# Mutating a nanobody against schistosome nuclear transport factor 2

The starting design is a 122-residue nanobody that lays its CDR3 across the helices and neighbouring strand of nuclear transport factor 2 from Schistosomatidae. All structures and outcomes here come from computation, not experiment.

Target: MSNYMLYPENYHELGASFVTQYYHFMQVDRNSVDTFYHPQARMTYEGQEIVGKDKIAEKFRSLPANTIQIVTTSVDVHPCENSILILVRGQLKCDEDPILPFCEMFFLRKFGNCFLISDSMFRLSLHNF

Starting nanobody: QVQLVESGGGVVQAGGSLRLSCAASGSISGDSAFAWYRQAPGNVRRLVAAIRIKKGKINYEDSVRGRFTISRDNAENTVSLQMNSLKPEDTAIYYCNVLSLKPLREDEVPSWGQGTQVTVSS

A model of the two together, with the target as the first chain:
């Protein structure tokens, strides 16, 4: 029988704490946020699939923004076996550009006593209809 | 596990000053940052100022740059926010936190405290 019932009882606090730390460093030290990713992590960024921590770091360095301000408007957190699934809705502002809404998903897997991003998906929440 | 207690809030007139303090207990790694966030009524919590512990790099939100000063006492694990030239739009609950540039540990889960209220009357 799998251990699917063994999950961190404080998963809401774990997820919220991760989101706070991740977006803080995205705003103030974007070149170091690969620290949160597993070496073989998969990220989909606006439809582009990127595999590997080093490739993910390269993607963040290549983004054509000098400053990024981020606020989160909602954070949903579920336990998933010994892992944590997080859905974030928020707003970002790159440099002096208009504020854009976004959503982002993180799947944090447990390795030893630590959680690392194994999967993430990022989308601007743009709809002109 | 780091515990954080904010203090120093209050009611002041526009143009006045306040000094917020945050006492941290426990061991704090050098790859961490002390940060002040604030939440105004009806709004989300936003970054105000941060200071990296080992590197000393300081970041400020644009609206407070030149008016607020974040500082840290290395010997006492305290961080302060000196707030000068206060404006009514600075009215908010102010929270401190210690943010780590490292993977989250299952047994080390900080949470936001009650914060300290700052009210700036016109």
């Amino acid at each position: 029988m799998s251990n699917y019932m063994l999950y961190p009882e404080n998963y809401h606090e774990l997820g919220a704490s991760f989101v706070t730390q991740y977006y803080h460093f995205m705003q103030v030290d974007r070149n170091s946020v690969d620290t949160f990713y597993h070496p073989q992590a998969r990220m989909t960024y606006e439809g582009q699939e990127i595999v590997g921590k080093d490739k993910i770091a390269e993607k963040f360095r290549s983004l054509p923004a000098n400053t990024i301000q981020i606020v989160t408007t909602s954070v949903d957190v579920h336990p998933c076996e010994n892992s944590i699934l997080i859905l974030v809705r928020g707003q970002l502002k790159c440099d002096e550009d208009p504020i854009l809404p976004f959503c982002e998903m993180f799947f944090l897997r447990k390795f030893g006593n630590c959680f690392l991003i194994s999967d993430s998906m990022f989308r601007l929440s743009l709809h002109n209809f | 596990q780091v515990q954080l207690v904010e203090s120093g809030g209050g009611v002041v007139q526009a143009g006045g000053s306040l000094r917020l303090s945050c006492a941290a207990s426990g061991s704090i790694s050098g790859d961490s940052a002390f940060a002040w966030y604030r939440q105004a009524p009806g709004n989300v919590r936003r970054l105000v100022a941060a200071i990296r512990i080992k590197k000393g790099k300081i970041n400020y939100e644009d609206s407070v740059r030149g008016r607020f000063t974040i500082s840290r006492d290395n010997a006492e694990n305290t961080v302060s926010l000196q707030m000068n030239s206060l404006k009514p739009e600075d009215t908010a609950i102010y929270y401190c936190n210690v943010l780590s540039l490292k993977p989250l540990r299952e047994d080390e889960v900080p949470s936001w405290g009650q914060g300290t209220q700052v009210t700036v009357s016109s």

Numbering is sequential along each chain, not an antibody scheme. In CDR3, Leu99 and Leu101 flank the target's Phe25, Pro103 and Leu104 meet its Cys114–Leu116 strand, and Glu106 pairs with its Lys110. From CDR2, Arg52 forms a salt bridge with target Asp29, while framework Tyr37 hydrogen-bonds to target His24.

Each round mutates the reference, meaning the best design so far.

## Round 1: L99V

The nanobody's Leu99 rests against target Gln21, His24 and Phe25. According to the prediction, L99V binds better than the starting design, so it becomes the reference.

Valine keeps all three contacts, and the nanobody gains hydrogen bonds from Lys57 to the target's Val28 backbone and from Asp62 to its Gln69. The shorter side chain may let the nanobody settle more comfortably.

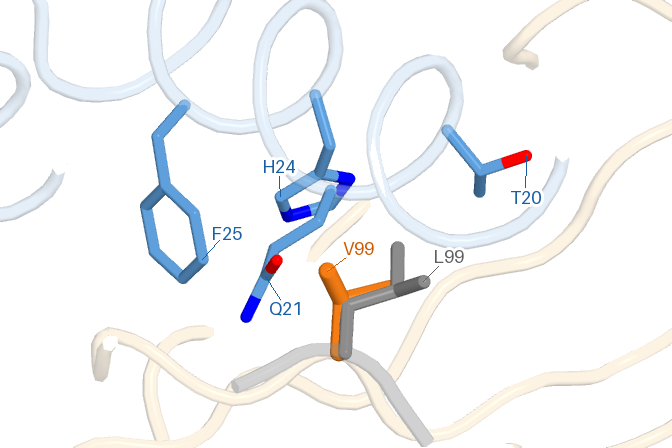
L99V beside target Thr20, Gln21, His24 and Phe25, with the old side chain gray, the new one orange and target residues blue. Here and below, any dashes link polar atoms that lie close in one sampled model; the description keeps to bonds found in a majority of the models.

## Round 2: K102G

Lys102 in CDR3 hydrogen-bonds through its backbone to target Gln21. K102G makes no appreciable difference to predicted binding, and the reference stays.

Glycine's backbone bonds to target Thr35 instead. The lysine side chain appears dispensable.

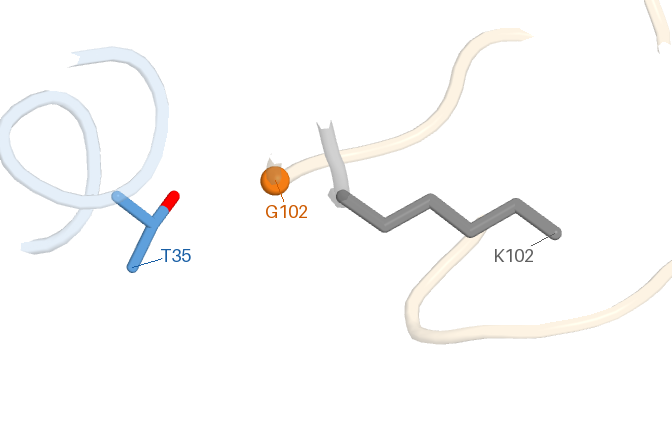
K102G beside target Thr35.

## Round 3: D31S

Asp31 in CDR1 has no lasting contact with the target. Between the reference and D31S, the better predicted binder is the reference.

Serine only grazes target Phe25. The nanobody's distant Asp62 loses hold of target Gln69, but that also happens in the neutral K102G, so the contacts leave this loss unexplained.

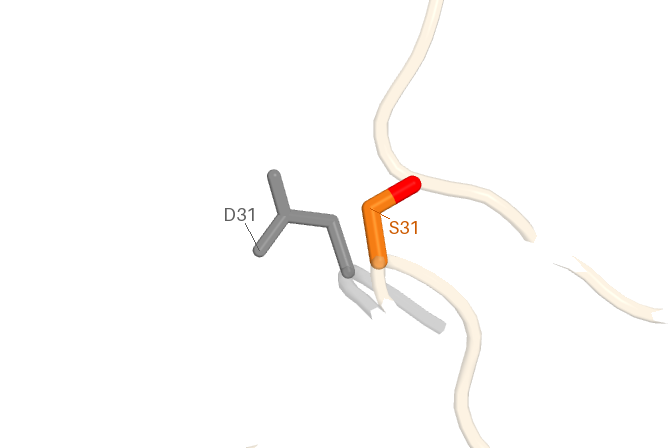
D31S, with no target residue near enough to draw.

## Round 4: V99I and V109P

The nanobody's Val99 touches target Gln21, His24 and Phe25, and its Val109 touches Glu13 and Leu14. The pair is expected to leave binding about as strong as the reference's, and is not kept.

Isoleucine retains valine's partners. Pro109 gives up target Glu13, while neighbouring Pro110 engages target Ser17, perhaps an even trade.

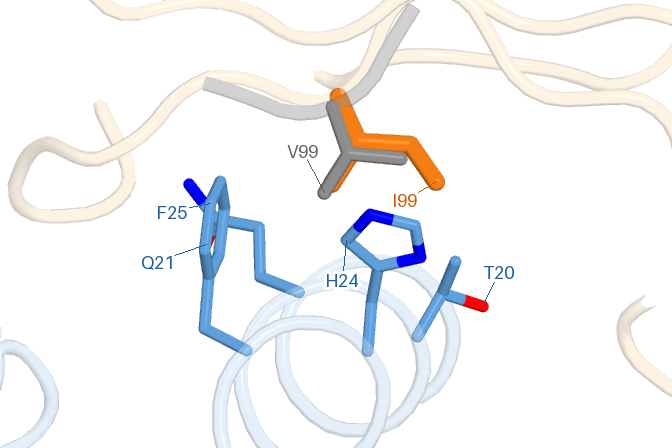
V99I beside target Thr20, Gln21, His24 and Phe25.

## Round 5: L101P

Leu101 in CDR3 lies against target Phe25, Ser32, Thr35 and Phe36. The prediction has L101P binding far worse than the reference.

Proline keeps Phe25 and Ser32 and makes a backbone hydrogen bond to Thr35, but loses Phe36. Its ring restricts the backbone, which may force an awkward loop shape here.

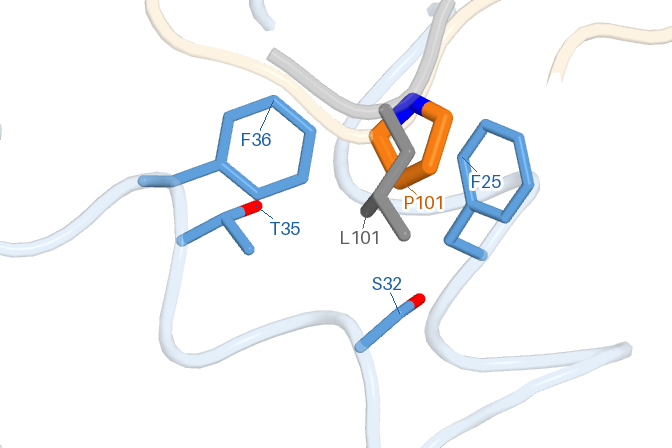
L101P beside target Phe25, Ser32, Thr35 and Phe36.

## Round 6: K102H, E106R and P110W

The nanobody's Lys102 backbone bonds to target Gln21, and its Pro110 brushes Ser17. Its Glu106 forms a salt bridge with target Lys110, bonds backbone to backbone with Asn113 and leans on Phe115. Together, these mutations make modelled binding far weaker.

The variant cannot be placed reliably on the target. Putting arginine opposite the target's positive Lys110 is a plausible cause, though the other two mutations could contribute.

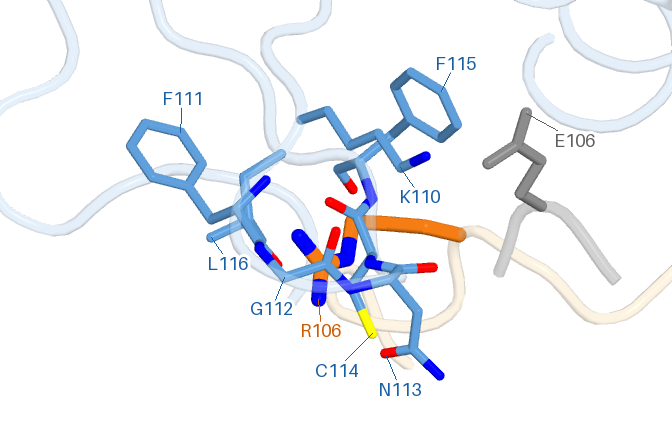
E106R, overlaid on the reference's pose, beside target Lys110, Asn113 and Phe115.

## Round 7: A50V and S100T

Ala50 in CDR2 skims target His24, and the backbone of Ser100 in CDR3 bonds to target Gln21. Of the two designs, the reference is the better predicted binder by far.

Val50 reaches target His24 and Val28, and Thr100 keeps the bond, but framework Trp112 leaves target Thr20. Either added branch might crowd the interface; the contacts do not settle it.

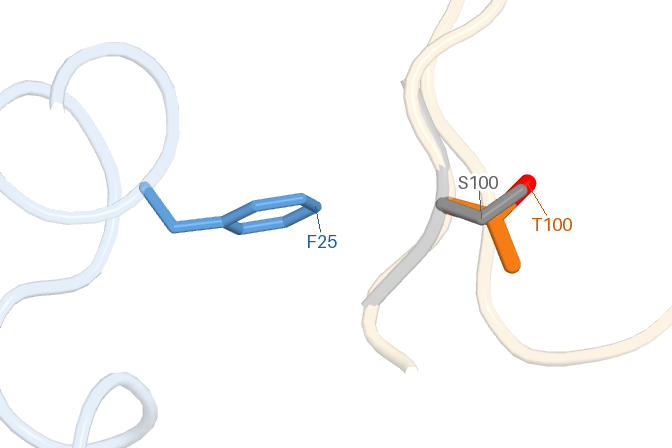
S100T beside target Phe25.

## Round 8: L101F

The nanobody's Leu101 spans target Phe25, Ser32, Thr35 and Phe36. L101F is expected to render it a weaker binder than the reference.

Phenylalanine holds only Phe25 and Ser32, and the nanobody's Pro103 comes off target Cys114. The ring is probably too bulky to fit without shifting the loop.

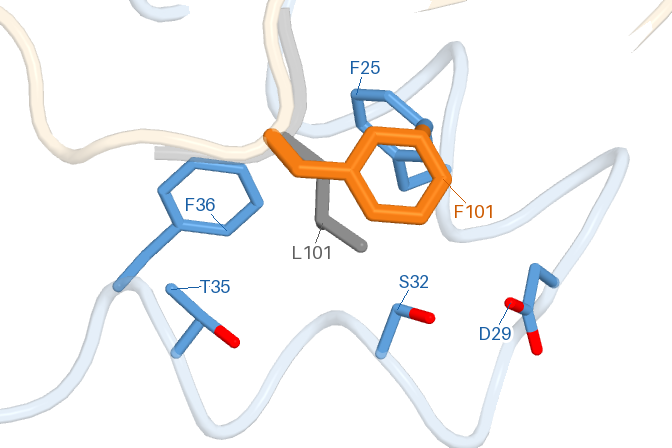
L101F beside target Phe25, Ser32, Thr35 and Phe36.

## Round 9: K55R and L101F

Lys55 in CDR2 forms a salt bridge with target Asp29, and Leu101 has the same four partners. According to the prediction, this variant binds worse than the reference.

Arg55 finds no stable partner despite keeping the charge, and Phe101 touches only target Phe25. L101F alone already loses ground, so K55R's share is unclear.

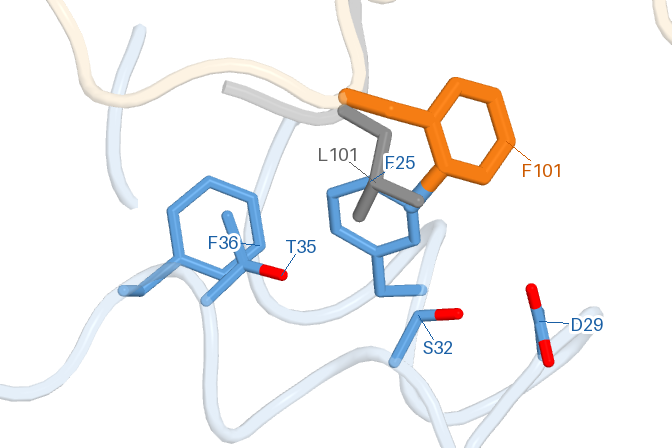
L101F beside target Phe25, Asp29, Ser32, Thr35 and Phe36.

## Round 10: P103G

Pro103 in CDR3 sits on target Cys114 and Leu116. P103G makes predicted binding far worse.

Glycine hardly reaches the strand, the nanobody's Glu106 picks up target Pro8 and Asn10, and its Tyr37 loses the bond to target His24. Proline likely supplies both nonpolar packing and the stiffness that positions the loop.

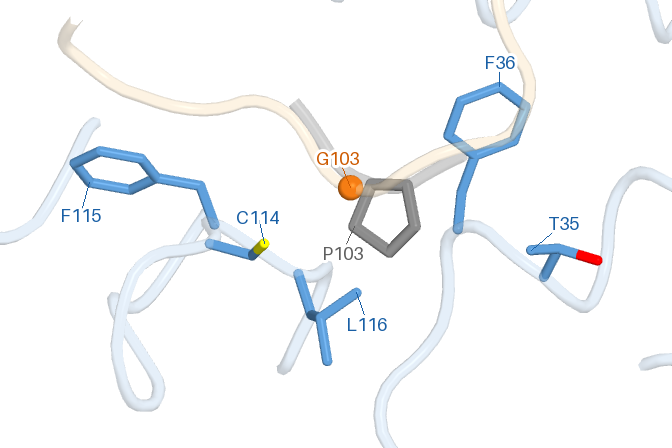
P103G beside target Cys114, Phe115 and Leu116.

## Round 11: S100P and P110A

The nanobody's Ser100 backbone bonds to target Gln21, while its Pro110 just brushes Ser17. Between this variant and the reference, the better predicted binder is the variant, and both mutations carry forward.

Pro100 keeps the bond and also nestles against Gln21. Ala110, which has the backbone NH that proline lacks, makes a backbone hydrogen bond to Ser17. Either or both could explain the gain.

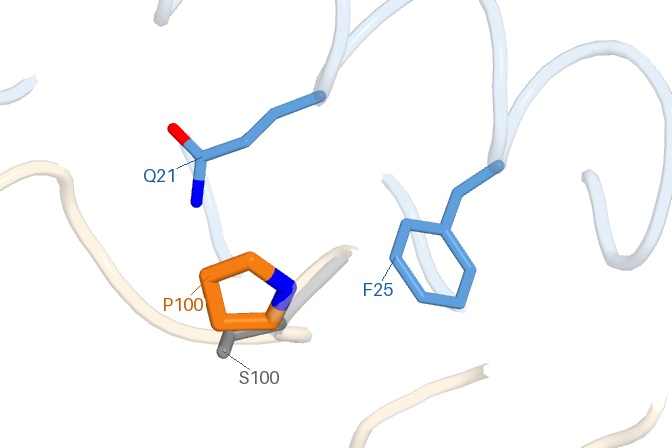
S100P beside target Gln21 and Phe25.

## Round 12: P100V, L101G and P103A

In CDR3, Pro100 engages target Gln21, Leu101 covers the Phe25–Phe36 patch, and Pro103 rests on Cys114 and Leu116. These mutations are expected to leave binding far weaker than the reference's.

Val100 and Gly101 retain only backbone bonds, to target Gln21 and Thr35 respectively, and Ala103 touches only Leu116. Removing two prolines while adding glycine probably loosens the loop, consistent with P103G, although no single mutation is isolated.

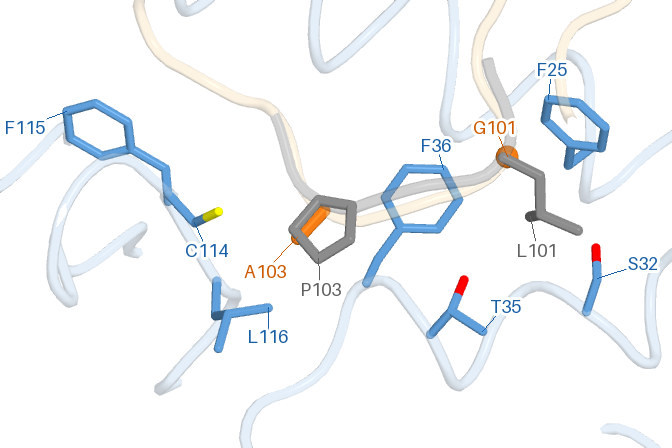
L101G and P103A beside target Phe25, Phe36, Cys114 and Leu116.

## Round 13: V99F and R105N

The nanobody's Val99 contacts target Gln21, His24 and Phe25, while its Arg105 grazes Leu14, Asn113 and Cys114. The prediction has this variant binding much like the reference, which stays.

Phe99 swaps target Gln21 for Thr20, and Asn105 meets target Cys114 as Pro103 leaves it. Contacts seem to be redistributed without net benefit.

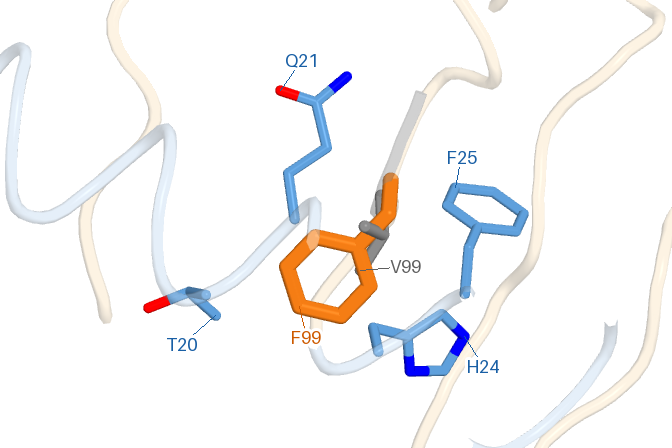
V99F beside target Thr20, Gln21, His24 and Phe25.

## Round 14: L101G, K102G and V109L

The nanobody's Leu101 covers the target's Phe25–Phe36 patch, its Lys102 backbone bonds to Gln21, and its Val109 touches Glu13 and Leu14. This combination improves modelled binding and becomes the reference.

Both glycines touch the target only lightly. Leu109 lies against target Glu13 and Ser17, while the nanobody's Leu104 gains packing with target Phe115 and its Ala110 with Thr20. A flexible pair between the two prolines may let the rest of CDR3 seat better, though credit cannot be divided. Leucine at 101 is evidently not essential, suggesting that proline and phenylalanine suffer there from poor fit.

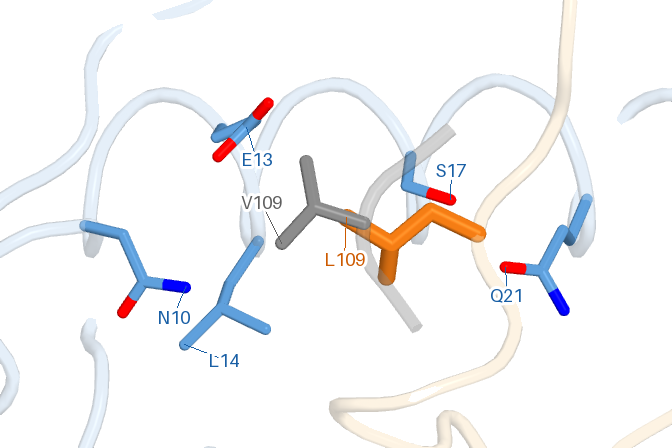
V109L beside target Glu13, Leu14 and Ser17.

## Round 15: V99T and L109D

The nanobody's Val99 meets target Gln21, His24 and Phe25, and its Leu109 meets Glu13 and Ser17. Of the two designs, the reference is predicted to bind better.

Thr99 keeps its partners and Asp109 hydrogen-bonds to target Ser17, but backbone bonds to target Gln21 and Asn113 disappear. Burying a hydroxyl at 99 or placing an acid near target Glu13 could each be costly.

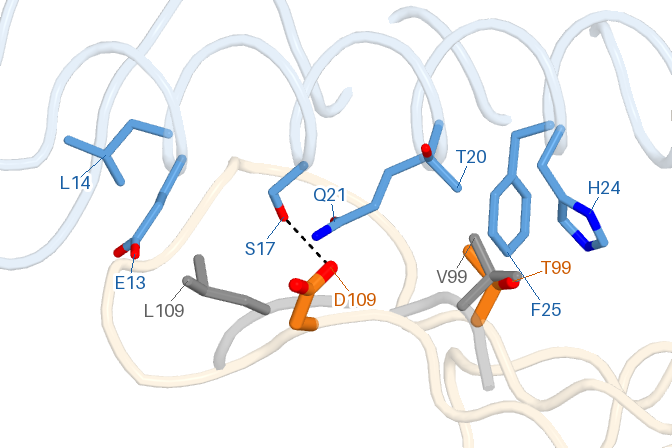
V99T and L109D beside target Glu13, Ser17, Gln21, His24 and Phe25.

## Round 16: D31N and G102S

The nanobody's Asp31 now grazes target Phe25, and its Gly102 skims Thr35 and Phe36. The pair is expected to leave binding essentially unchanged, and is not adopted.

Asn31 stays peripheral. Ser102 hydrogen-bonds to target Thr35 and packs against Thr35 and Phe36, but Pro103 loses target Leu116, possibly cancelling the benefit.

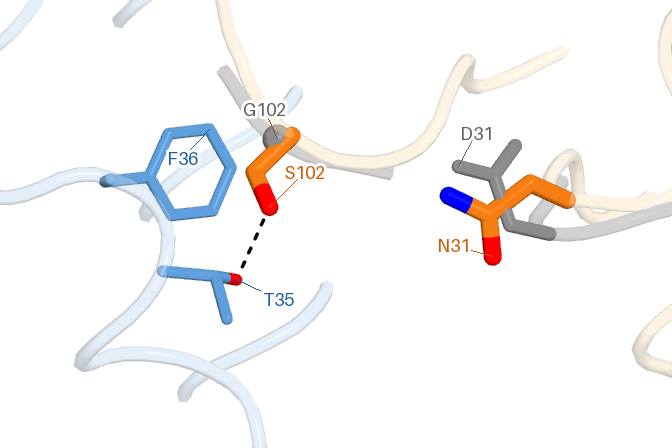
G102S and D31N, with target Thr35 and Phe36.

## Round 17: G102R, E106W and L109T

The nanobody's Gly102 skims target Thr35 and Phe36, its Glu106 pairs with Lys110 and contacts Asn113 and Phe115, and its Leu109 touches Glu13 and Ser17. According to the prediction, this variant binds worse than the reference.

Arg102's backbone bonds to target Gln21, and Thr109 touches Glu13 and Leu14. Trp106 spreads over target Tyr7, Pro8, Lys110 and Phe115 and keeps the Asn113 bond, but cannot form the salt bridge. That may outweigh the extra packing, though the other mutations could matter too.

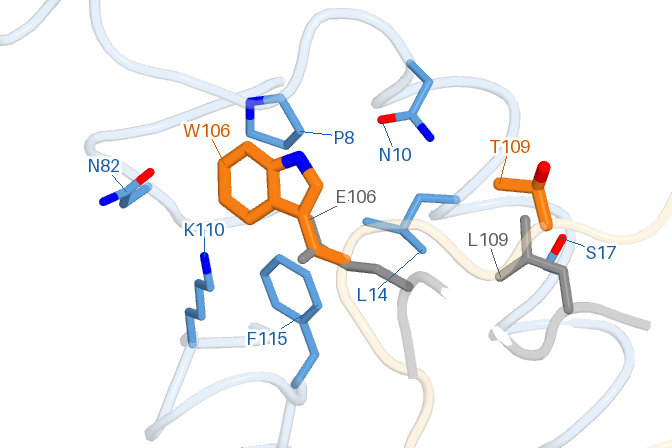
E106W and L109T beside target Pro8, Leu14, Ser17, Lys110 and Phe115.

## What this target wants from a binder

The best design comes from round 14 and carries L99V, S100P, L101G, K102G, V109L and P110A. It is predicted to bind far better than the starting nanobody, with a confidently modelled interface.

Final nanobody: QVQLVESGGGVVQAGGSLRLSCAASGSISGDSAFAWYRQAPGNVRRLVAAIRIKKGKINYEDSVRGRFTISRDNAENTVSLQMNSLKPEDTAIYYCNVVPGGPLREDELASWGQGTQVTVSS

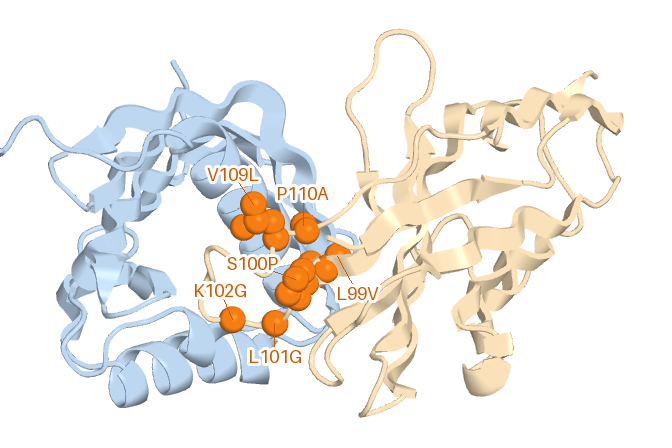
The final complex, with the target pale blue, the nanobody pale orange and side chains that differ from the start as orange spheres.

The predictions favor a CDR3 with nonpolar anchors and a well-placed backbone. Binder position 99 suits a compact hydrophobic residue against target Gln21, His24 and Phe25; larger ones bring no gain in the combinations tried. Pro103 against the target's Cys114 and Leu116 has the clearest support. Pro100, glycines at 101 and 102, Leu109 and Ala110 are favored, but only as parts of combinations.

Around these, the models retain binder Leu104 against target Leu14, Phe18 and Phe115, binder Glu106 opposite target Lys110, and the positive Arg52 and Lys55 of CDR2 opposite target Asp29. Leu104 and Arg52 are never mutated, so their importance is inferred from contacts alone.

On the binder, the predictions argue against removing Pro103, putting proline or phenylalanine at 101, and serine at 31. More tentatively, they disfavor losing the acid at 106, the polar pairing of Thr99 with Asp109, and added branching at 50 and 100 together.